Designing a minibinder against 6,7-dimethyl-8-ribityllumazine synthase

The target is 6,7-dimethyl-8-ribityllumazine synthase from Erythrobacter litoralis.

Target sequence: MARFLIVEARFYDHLNDMLVAGARAALEAEGHEAEVLTVPGALEVPGAIAMAAENGEFDGFVAIGVVIRGETYHFEIVAGESARGILALTMDGIAIGNGILTTENEEQALERADPARKDKGGEAAKAAIALLKLQDRFGA

Starting binder sequence: GVTEDDIIDFADDDDDDDDFAAFVDLILEYADGAKTERERRFAIYALQLYPYLDSEEVAEFLRAFAQ

Here is the predicted structure of the unmutated complex.
């Protein structure tokens, strides 16, 4: 049993609910605990994870959010820099599944968020679990 | 054993009908044989990208990493 922190940028309540539900379901199916932390936006997600990882309370992380082109003024910066920050932390040994959707429109985001469809929240959680297993294997 | 090409081919072939559990199994098997830091980073990179990108994008990024 491991403890995960779901760090979410909650801009679209119904989509975030679906992503969080998928992530929780995947974590709980493996017997893990999940806590949720909400941050102002996707750019704040990597920093919040880094700070939470420092205190040793959590074993892994799931990043959740939705960034839709045309509705986010600086879409490329928000999508690109949040993903870059998450990848950098992951390569430093923090187990993070990236479930921040970056899509062209709301229909694409709905398809990806829905646990009965692409379930990207669940996949992000499963990636976090797998990364935690790799930490153990690689001696991190 | 599982090679980087096997992982790339899986991502390239596994379009919208994602079998993420199979992908994870391939990565974990690849990691069993990983002996260098580069090989270990490839495994971590693949797992980080898969849920974030579409399958075709994952294959593209992994090809770039492998070079």
């Amino acid at each position: 049993m491991a403890r995960f922190l779901i760090v979410e940028a909650r801009f679209y309540d119904h989509l975030n609910d679906m992503l969080v539900a998928g992530a929780r379901a995947a974590l709980e199916a493996e017997g893990h605990e999940a806590e949720v932390l909400t941050v102002p936006g996707a750019l704040e997600v990597p920093g919040a994870i880094a700070m939470a990882a420092e205190n040793g309370e959590f074993d892994g992380f799931v990043a959740i959010g939705v960034v839709i082109r045309g509705e986010t003024y600086h879409f490329e910066i928000v999508a690109g820099e949040s993903a870059r920050g998450i990848l950098a932390l992951t390569m430093d040994g923090i187990a993070i599944g990236n479930g921040i959707l970056t899509t062209e429109n709301e229909e694409q985001a709905l398809e990806r968020a829905d646990p009965a469809r692409k379930d990207k929240g669940g996949e992000a959680a499963k990636a976090a679990i797998a990364l935690l297993k790799l930490q153990d294997r690689f001696g991190a | 054993g599982v090679t980087e090409d096997d992982i790339i081919d899986f991502a390239d072939d596994d379009d919208d009908d994602d079998d993420f559990a199979a992908f994870v199994d391939l990565i974990l098997e690849y990691a069993d044989g990983a002996k260098t830091e580069r090989e270990r980073r490839f495994a971590i990179y693949a797992l980080q990208l898969y849920p974030y990108l579409d399958s075709e994008e994952v294959a593209e990024f992994l090809r770039a990493f492998a070079q």

Every complex described here is modeled, and every binding outcome is predicted from those models rather than measured.

1. The first variant changes the binder's aspartate 18 to tyrosine, alanine 31 to leucine and arginine 41 to tryptophan. By the score it is far inferior to the starting design, which remains the running best. Originally, the loop residue Asp18 sits near the target's like-charged Glu123, Ala31 in helix 2 touches target Phe138, and Arg41 in helix 3 rests on target Met91. The variant has no reliable modeled placement. Extra bulk at 31 or 41 may outweigh any relief of charge repulsion, but the effects cannot be separated.

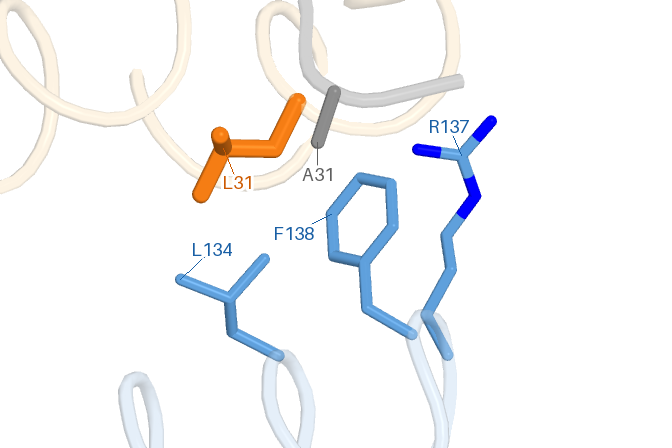
Alanine 31 to leucine beside target Leu134, Arg137 and Phe138, with the old side chain gray, the new one orange and target residues blue. The close-ups each come from a single predicted structure, whose polar contacts are dashed; the description keeps to bonds found in a majority of the models.

2. Changing arginine 40 to valine, in helix 3, gives a variant that is inferior by the score. Either side chain touches target Phe138, but the binder's Ile44 now loses its contact with that ring, while its Tyr52 gains one with target Thr102. A short, branched residue may support the packing around Phe138 less well, and Arg40 stays.

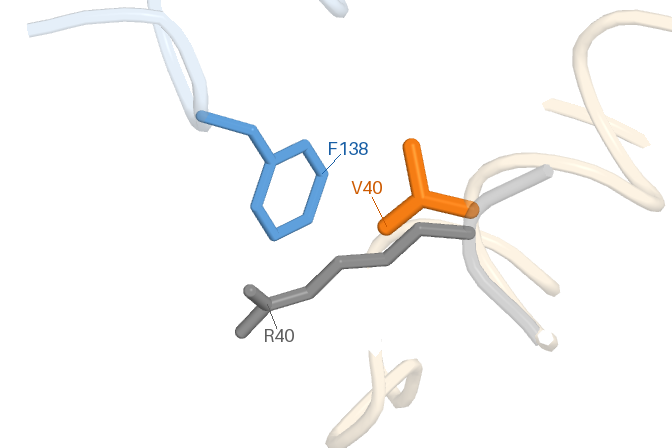
Arginine 40 to valine next to target Phe138.

3. Next comes isoleucine 44 to glycine, also in helix 3. This is far inferior by the score and is dropped. Ile44 nestles among the target's Thr90, Met91, Leu131 and Phe138, and without it the binder's position becomes uncertain. Glycine probably leaves a hole in this largely hydrophobic patch and may also loosen the helix.

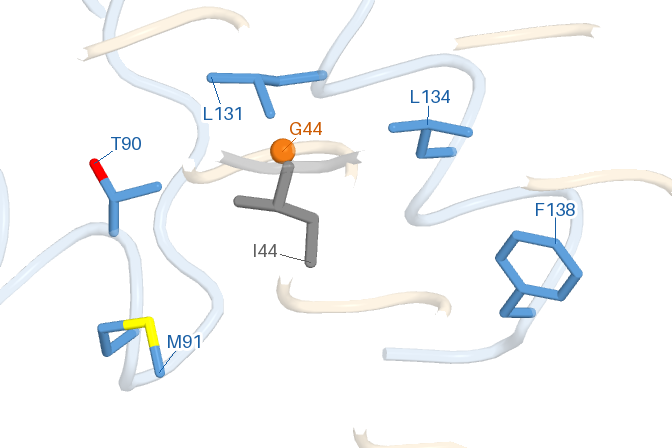
Isoleucine 44 to glycine among target Thr90, Met91, Leu131, Leu134 and Phe138.

4. With arginine 40 to serine, the design is far inferior to the running best by the score. Arg40 lies against target Phe138, whereas the serine variant yields no trustworthy complex and is discarded. Together with the valine result, this suggests that the ring benefits from the long hydrocarbon stem of arginine, which serine lacks.

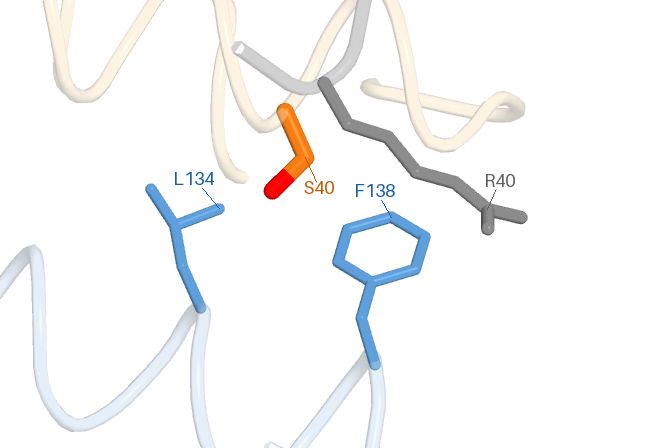
Arginine 40 to serine near target Leu134 and Phe138.

5. This variant combines arginine 40 to glutamine, glutamine 48 to alanine and proline 51 to valine. It is superior by the score and becomes the running best. Gln40 keeps the contact with target Phe138, consistent with length mattering more than charge there. In helix 3, Gln48 lies on target Leu87 and hydrogen bonds to target Thr90 and the Ile96 backbone, while Ala48 only grazes Leu87 and Thr90. In the following loop, Val51 meets the same target residues as proline: Glu123, Ala124 and Ala127. Elsewhere, binder Ala34 reaches target Phe138, Leu49 reaches target Leu87, and Arg41 hydrogen bonds to the backbone of target Met91. Binder Val24 eases away from target Ala130, and Asp54 loses its salt bridge to target Arg112. The binder seems to settle a little differently, though no single substitution can take the credit.

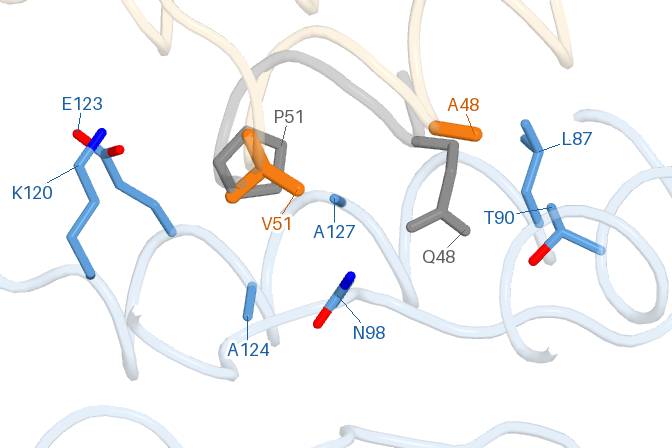
Proline 51 to valine and glutamine 48 to alanine, with target Leu87, Thr90, Glu123, Ala124 and Ala127 among the residues drawn.

6. Taking leucine 49 to phenylalanine in helix 3 proves inferior by the score, so leucine stays. Both side chains touch target Leu87, but the hydrogen bond from binder Arg41 to the target's Met91 backbone disappears. The larger ring may nudge the helix without adding a useful contact.

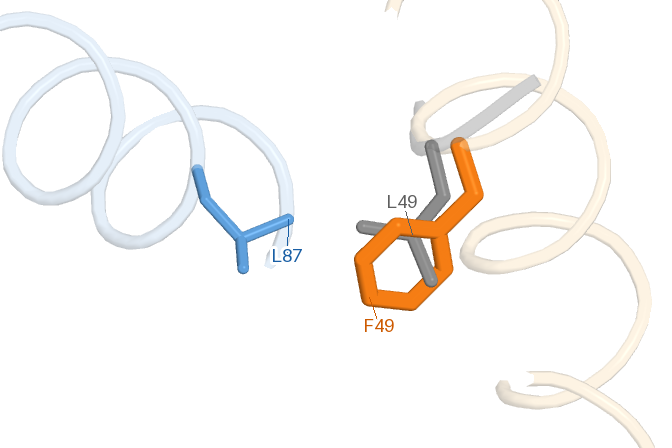
Leucine 49 to phenylalanine beside target Leu87.

7. Alanine 31 to methionine, isoleucine 44 to serine and leucine 47 to arginine are tried together. The result is far inferior by the score and is not kept. In the running best, Ala31 touches target Phe138, Ile44 touches target Met91, Leu131 and Phe138, and Leu47 in helix 3 covers target Ala130, Leu131 and Leu134. The variant cannot be placed with confidence. Putting polar and charged groups against this nonpolar surface is a likely cause, although crowding at 31 could contribute.

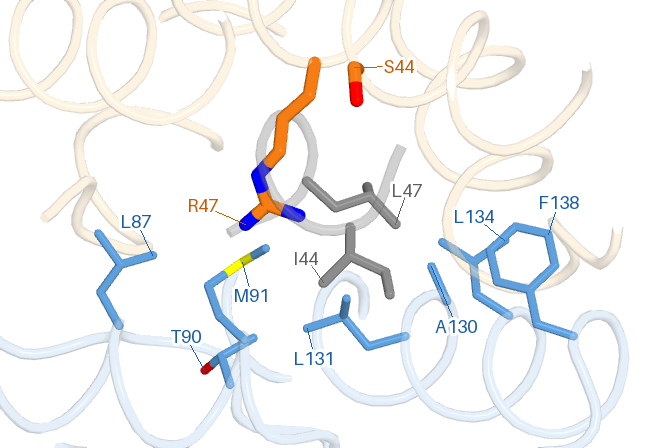
Isoleucine 44 to serine and leucine 47 to arginine, laid onto the earlier design's pose near target Met91, Ala130, Leu131, Leu134 and Phe138.

8. The substitution alanine 46 to threonine is inferior by the score and is set aside. Neither residue makes lasting contact with the target, yet binder Leu49 comes off target Leu87. Threonine is branched close to the backbone and suits helices less well than alanine, so it may disturb helix 3.

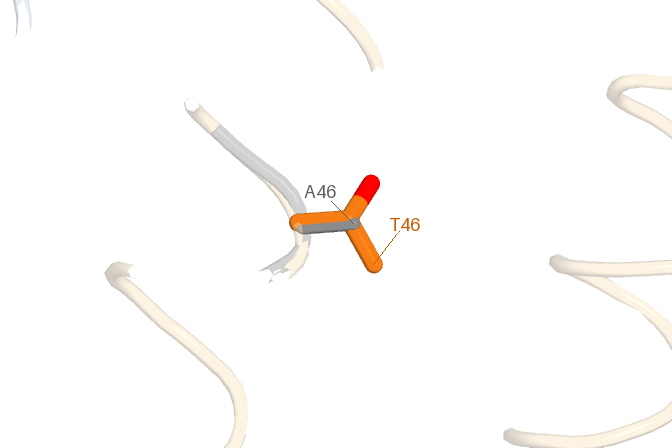
Alanine 46 to threonine, with no target residue close enough to draw.

9. Here the substitutions are alanine 31 to aspartate, arginine 41 to tryptophan and isoleucine 44 to methionine. By the score, the variant is far inferior and the running best stands. The original residues gather around target Met91 and Phe138, and no dependable arrangement emerges for their replacements. Aspartate would put a charge beside the aromatic ring, tryptophan may forfeit the backbone hydrogen bond, and methionine may fit the patch differently. Any of these could be responsible.

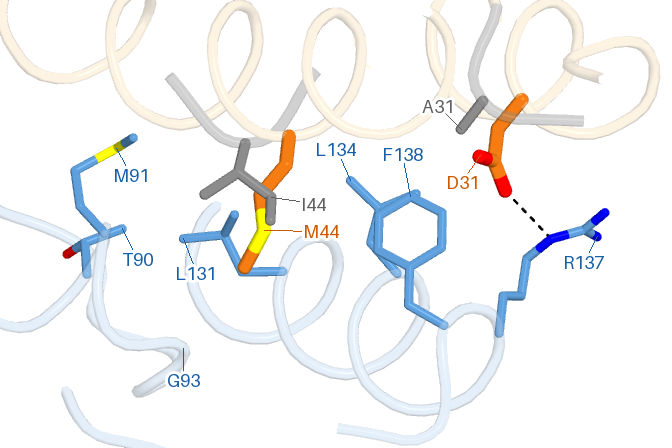
Isoleucine 44 to methionine and alanine 31 to aspartate near target Met91, Leu131, Leu134, Arg137 and Phe138.

10. Switching lysine 35 to glutamate leaves the design about level by the score, and lysine is retained. This position, in the loop between helices 2 and 3, has no persistent target contact with either charge, which probably explains the indifference.

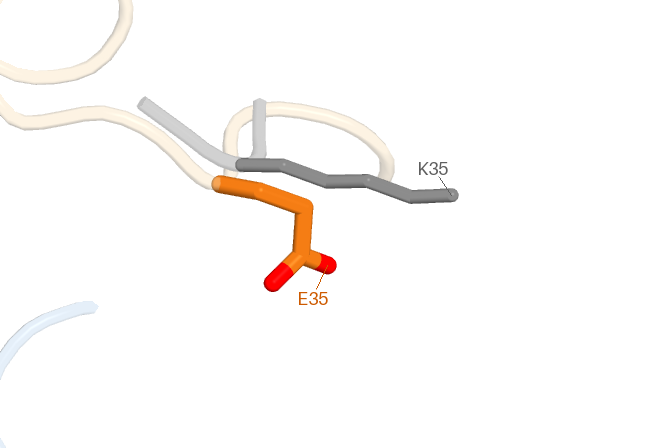
Lysine 35 to glutamate, with no target residue within drawing range.

11. Glycine 33 to aspartate, in helix 2, is comparable to the running best by the score and is not adopted. Neither residue engages the target steadily. Binder Leu28 picks up a contact with target Lys133, without evident benefit.

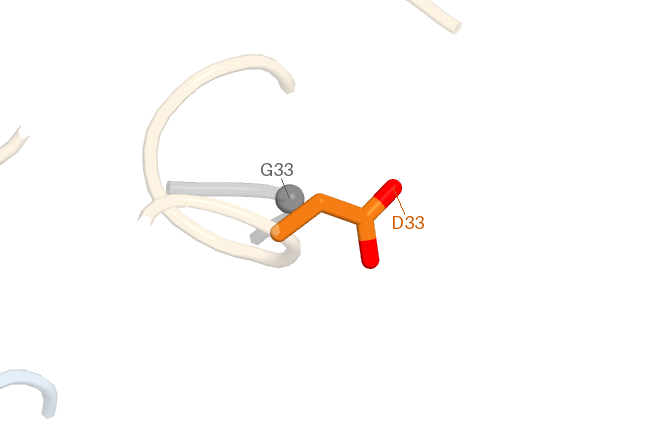
Glycine 33 to aspartate, with no target residue near enough to show.

12. Trimming isoleucine 44 to valine gives a result essentially unchanged by the score, so isoleucine stays. Valine still meets target Met91 and Leu131 but no longer reaches Phe138. Set against the glycine variant, this suggests that a branched hydrophobic group here matters more than that particular ring contact.

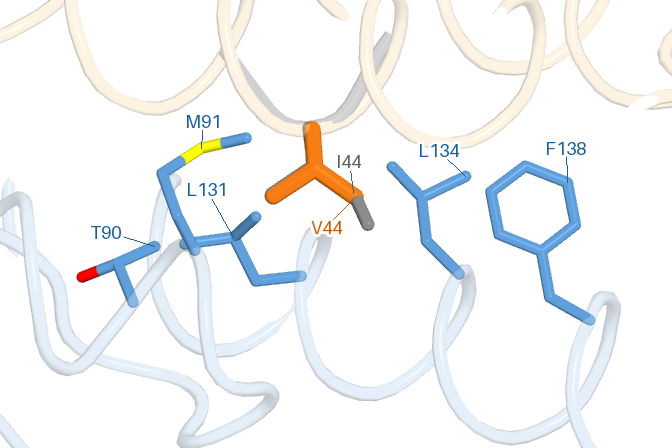
Isoleucine 44 to valine among target Thr90, Met91, Leu131, Leu134 and Phe138.

13. A variant carrying valine 24 to methionine, alanine 31 to glutamine and tyrosine 52 to serine is far inferior by the score and is dropped. Beforehand, Val24 in helix 2 just brushes target Ala130, Ala31 meets target Phe138, and the loop residue Tyr52 lies against target Ala83 and Asn98. Afterward the binding arrangement is unresolved. Losing the tyrosine ring and enlarging the helix 2 residues are both plausible causes.

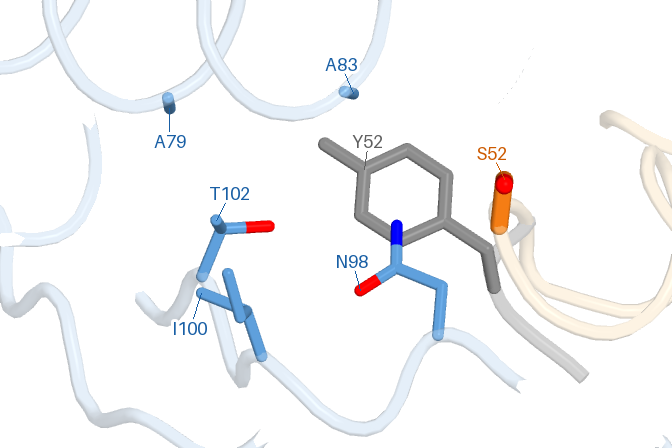
Tyrosine 52 to serine, laid onto the earlier design's pose near target Ala79, Ala83, Asn98, Ile100 and Thr102.

14. Helix 3 now receives glutamine 40 to leucine, arginine 41 to valine and tyrosine 45 to valine. The combination is far inferior by the score and is not carried forward. Gln40 normally contacts target Phe138, Arg41 contacts target Met91, and Tyr45 spans target Leu87 and Met91. With no credible complex to inspect, one can only infer that the valines may fall short of the target or weaken the helix.

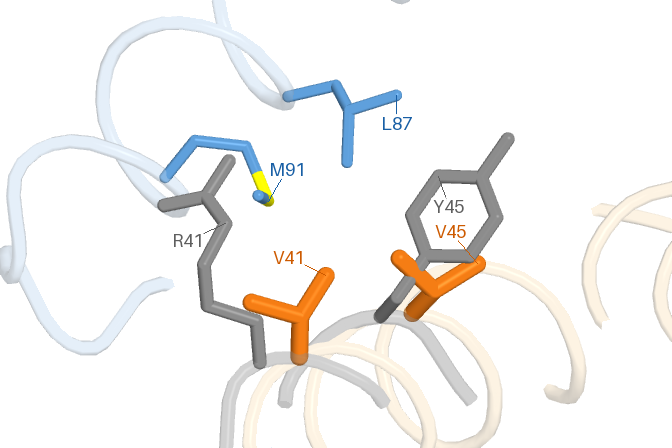
Tyrosine 45 to valine and arginine 41 to valine beside target Leu87 and Met91.

15. Changing tyrosine 50 to alanine, in helix 3, makes the design far superior by the score, and it becomes the running best. Neither residue holds a steady target contact, so the effect appears indirect. Binder Leu28 gains contact with target Ala130, Ile44 with target Thr90, and the Val51 backbone hydrogen bonds to target Lys120. Meanwhile Val51 leaves target Glu123 and Ala127, and Leu49 leaves target Leu87. Removing the ring may let the helix end and adjoining loop seat better, but the contacts alone do not explain so large a gain.

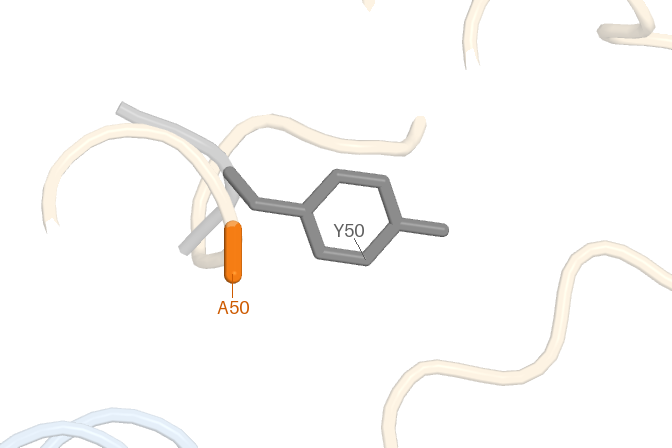
Tyrosine 50 to alanine, with no target residue close enough to appear.

16. Alanine 21 to aspartate, in helix 2, comes out roughly even by the score, and alanine is kept. Ala21 has no stable target partner, whereas Asp21 forms a salt bridge with target Lys126. Such pairs often contribute little when water competes for both charges, which may be the case here.

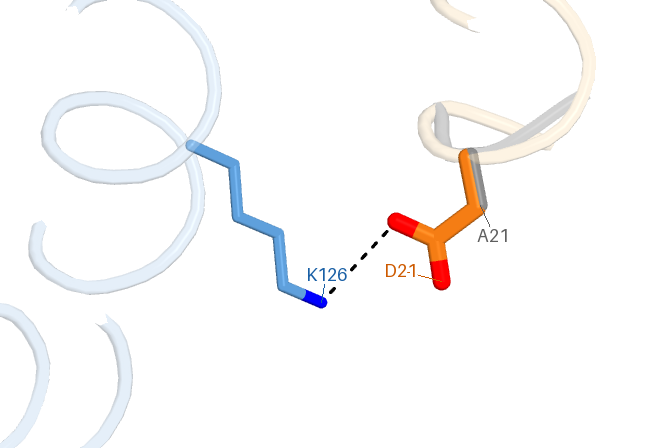
Alanine 21 to aspartate beside target Lys126.

The best design overall is variant 15, which is far superior to the start by the score and has a confidently predicted interface. It carries arginine 40 to glutamine, glutamine 48 to alanine, tyrosine 50 to alanine and proline 51 to valine.

Final binder sequence: GVTEDDIIDFADDDDDDDDFAAFVDLILEYADGAKTEREQRFAIYALALAVYLDSEEVAEFLRAFAQ

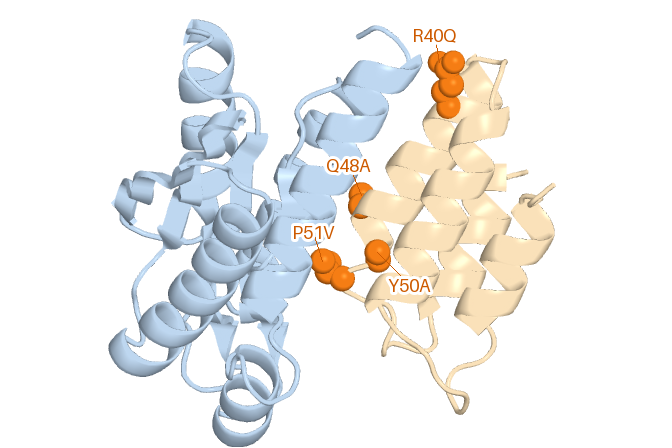
The whole final complex, with the target pale blue, the binder pale orange and side chains that differ from the start as orange spheres.

The predictions favor a binder that covers the target's hydrophobic surface at Leu87, Met91, Ala130, Leu131, Leu134 and Phe138. Binder position 44 wants a branched hydrophobic residue, isoleucine or valine, accompanied in the final model by Leu28, Tyr45, Leu47 and Phe65. Around target Phe138, a long side chain such as glutamine or arginine suits position 40. Alanine is the safest choice at 31, although its replacements are tested only in combinations.

Further contacts in the final model look worth preserving, though none is tested alone. Binder Phe20 lies against target Glu123, Lys126 and Ala127, and Arg41 against target Met91. Binder Tyr52 hydrogen bonds to target Asn98, and the Val51 backbone to target Lys120. Binder Asp32 pairs with target Arg137, and Asp54 again pairs with target Arg112.

Near the end of helix 3, the predictions favor alanine at 50, along with Ala48 and Val51 as introduced together with Gln40. They disfavor glycine at 44, short side chains at 40, threonine at 46, phenylalanine at 49 and, less certainly, polar or charged residues at 44 and 47. Adding negative charge at the peripheral positions 21, 33 or 35 brings no predicted gain in binding.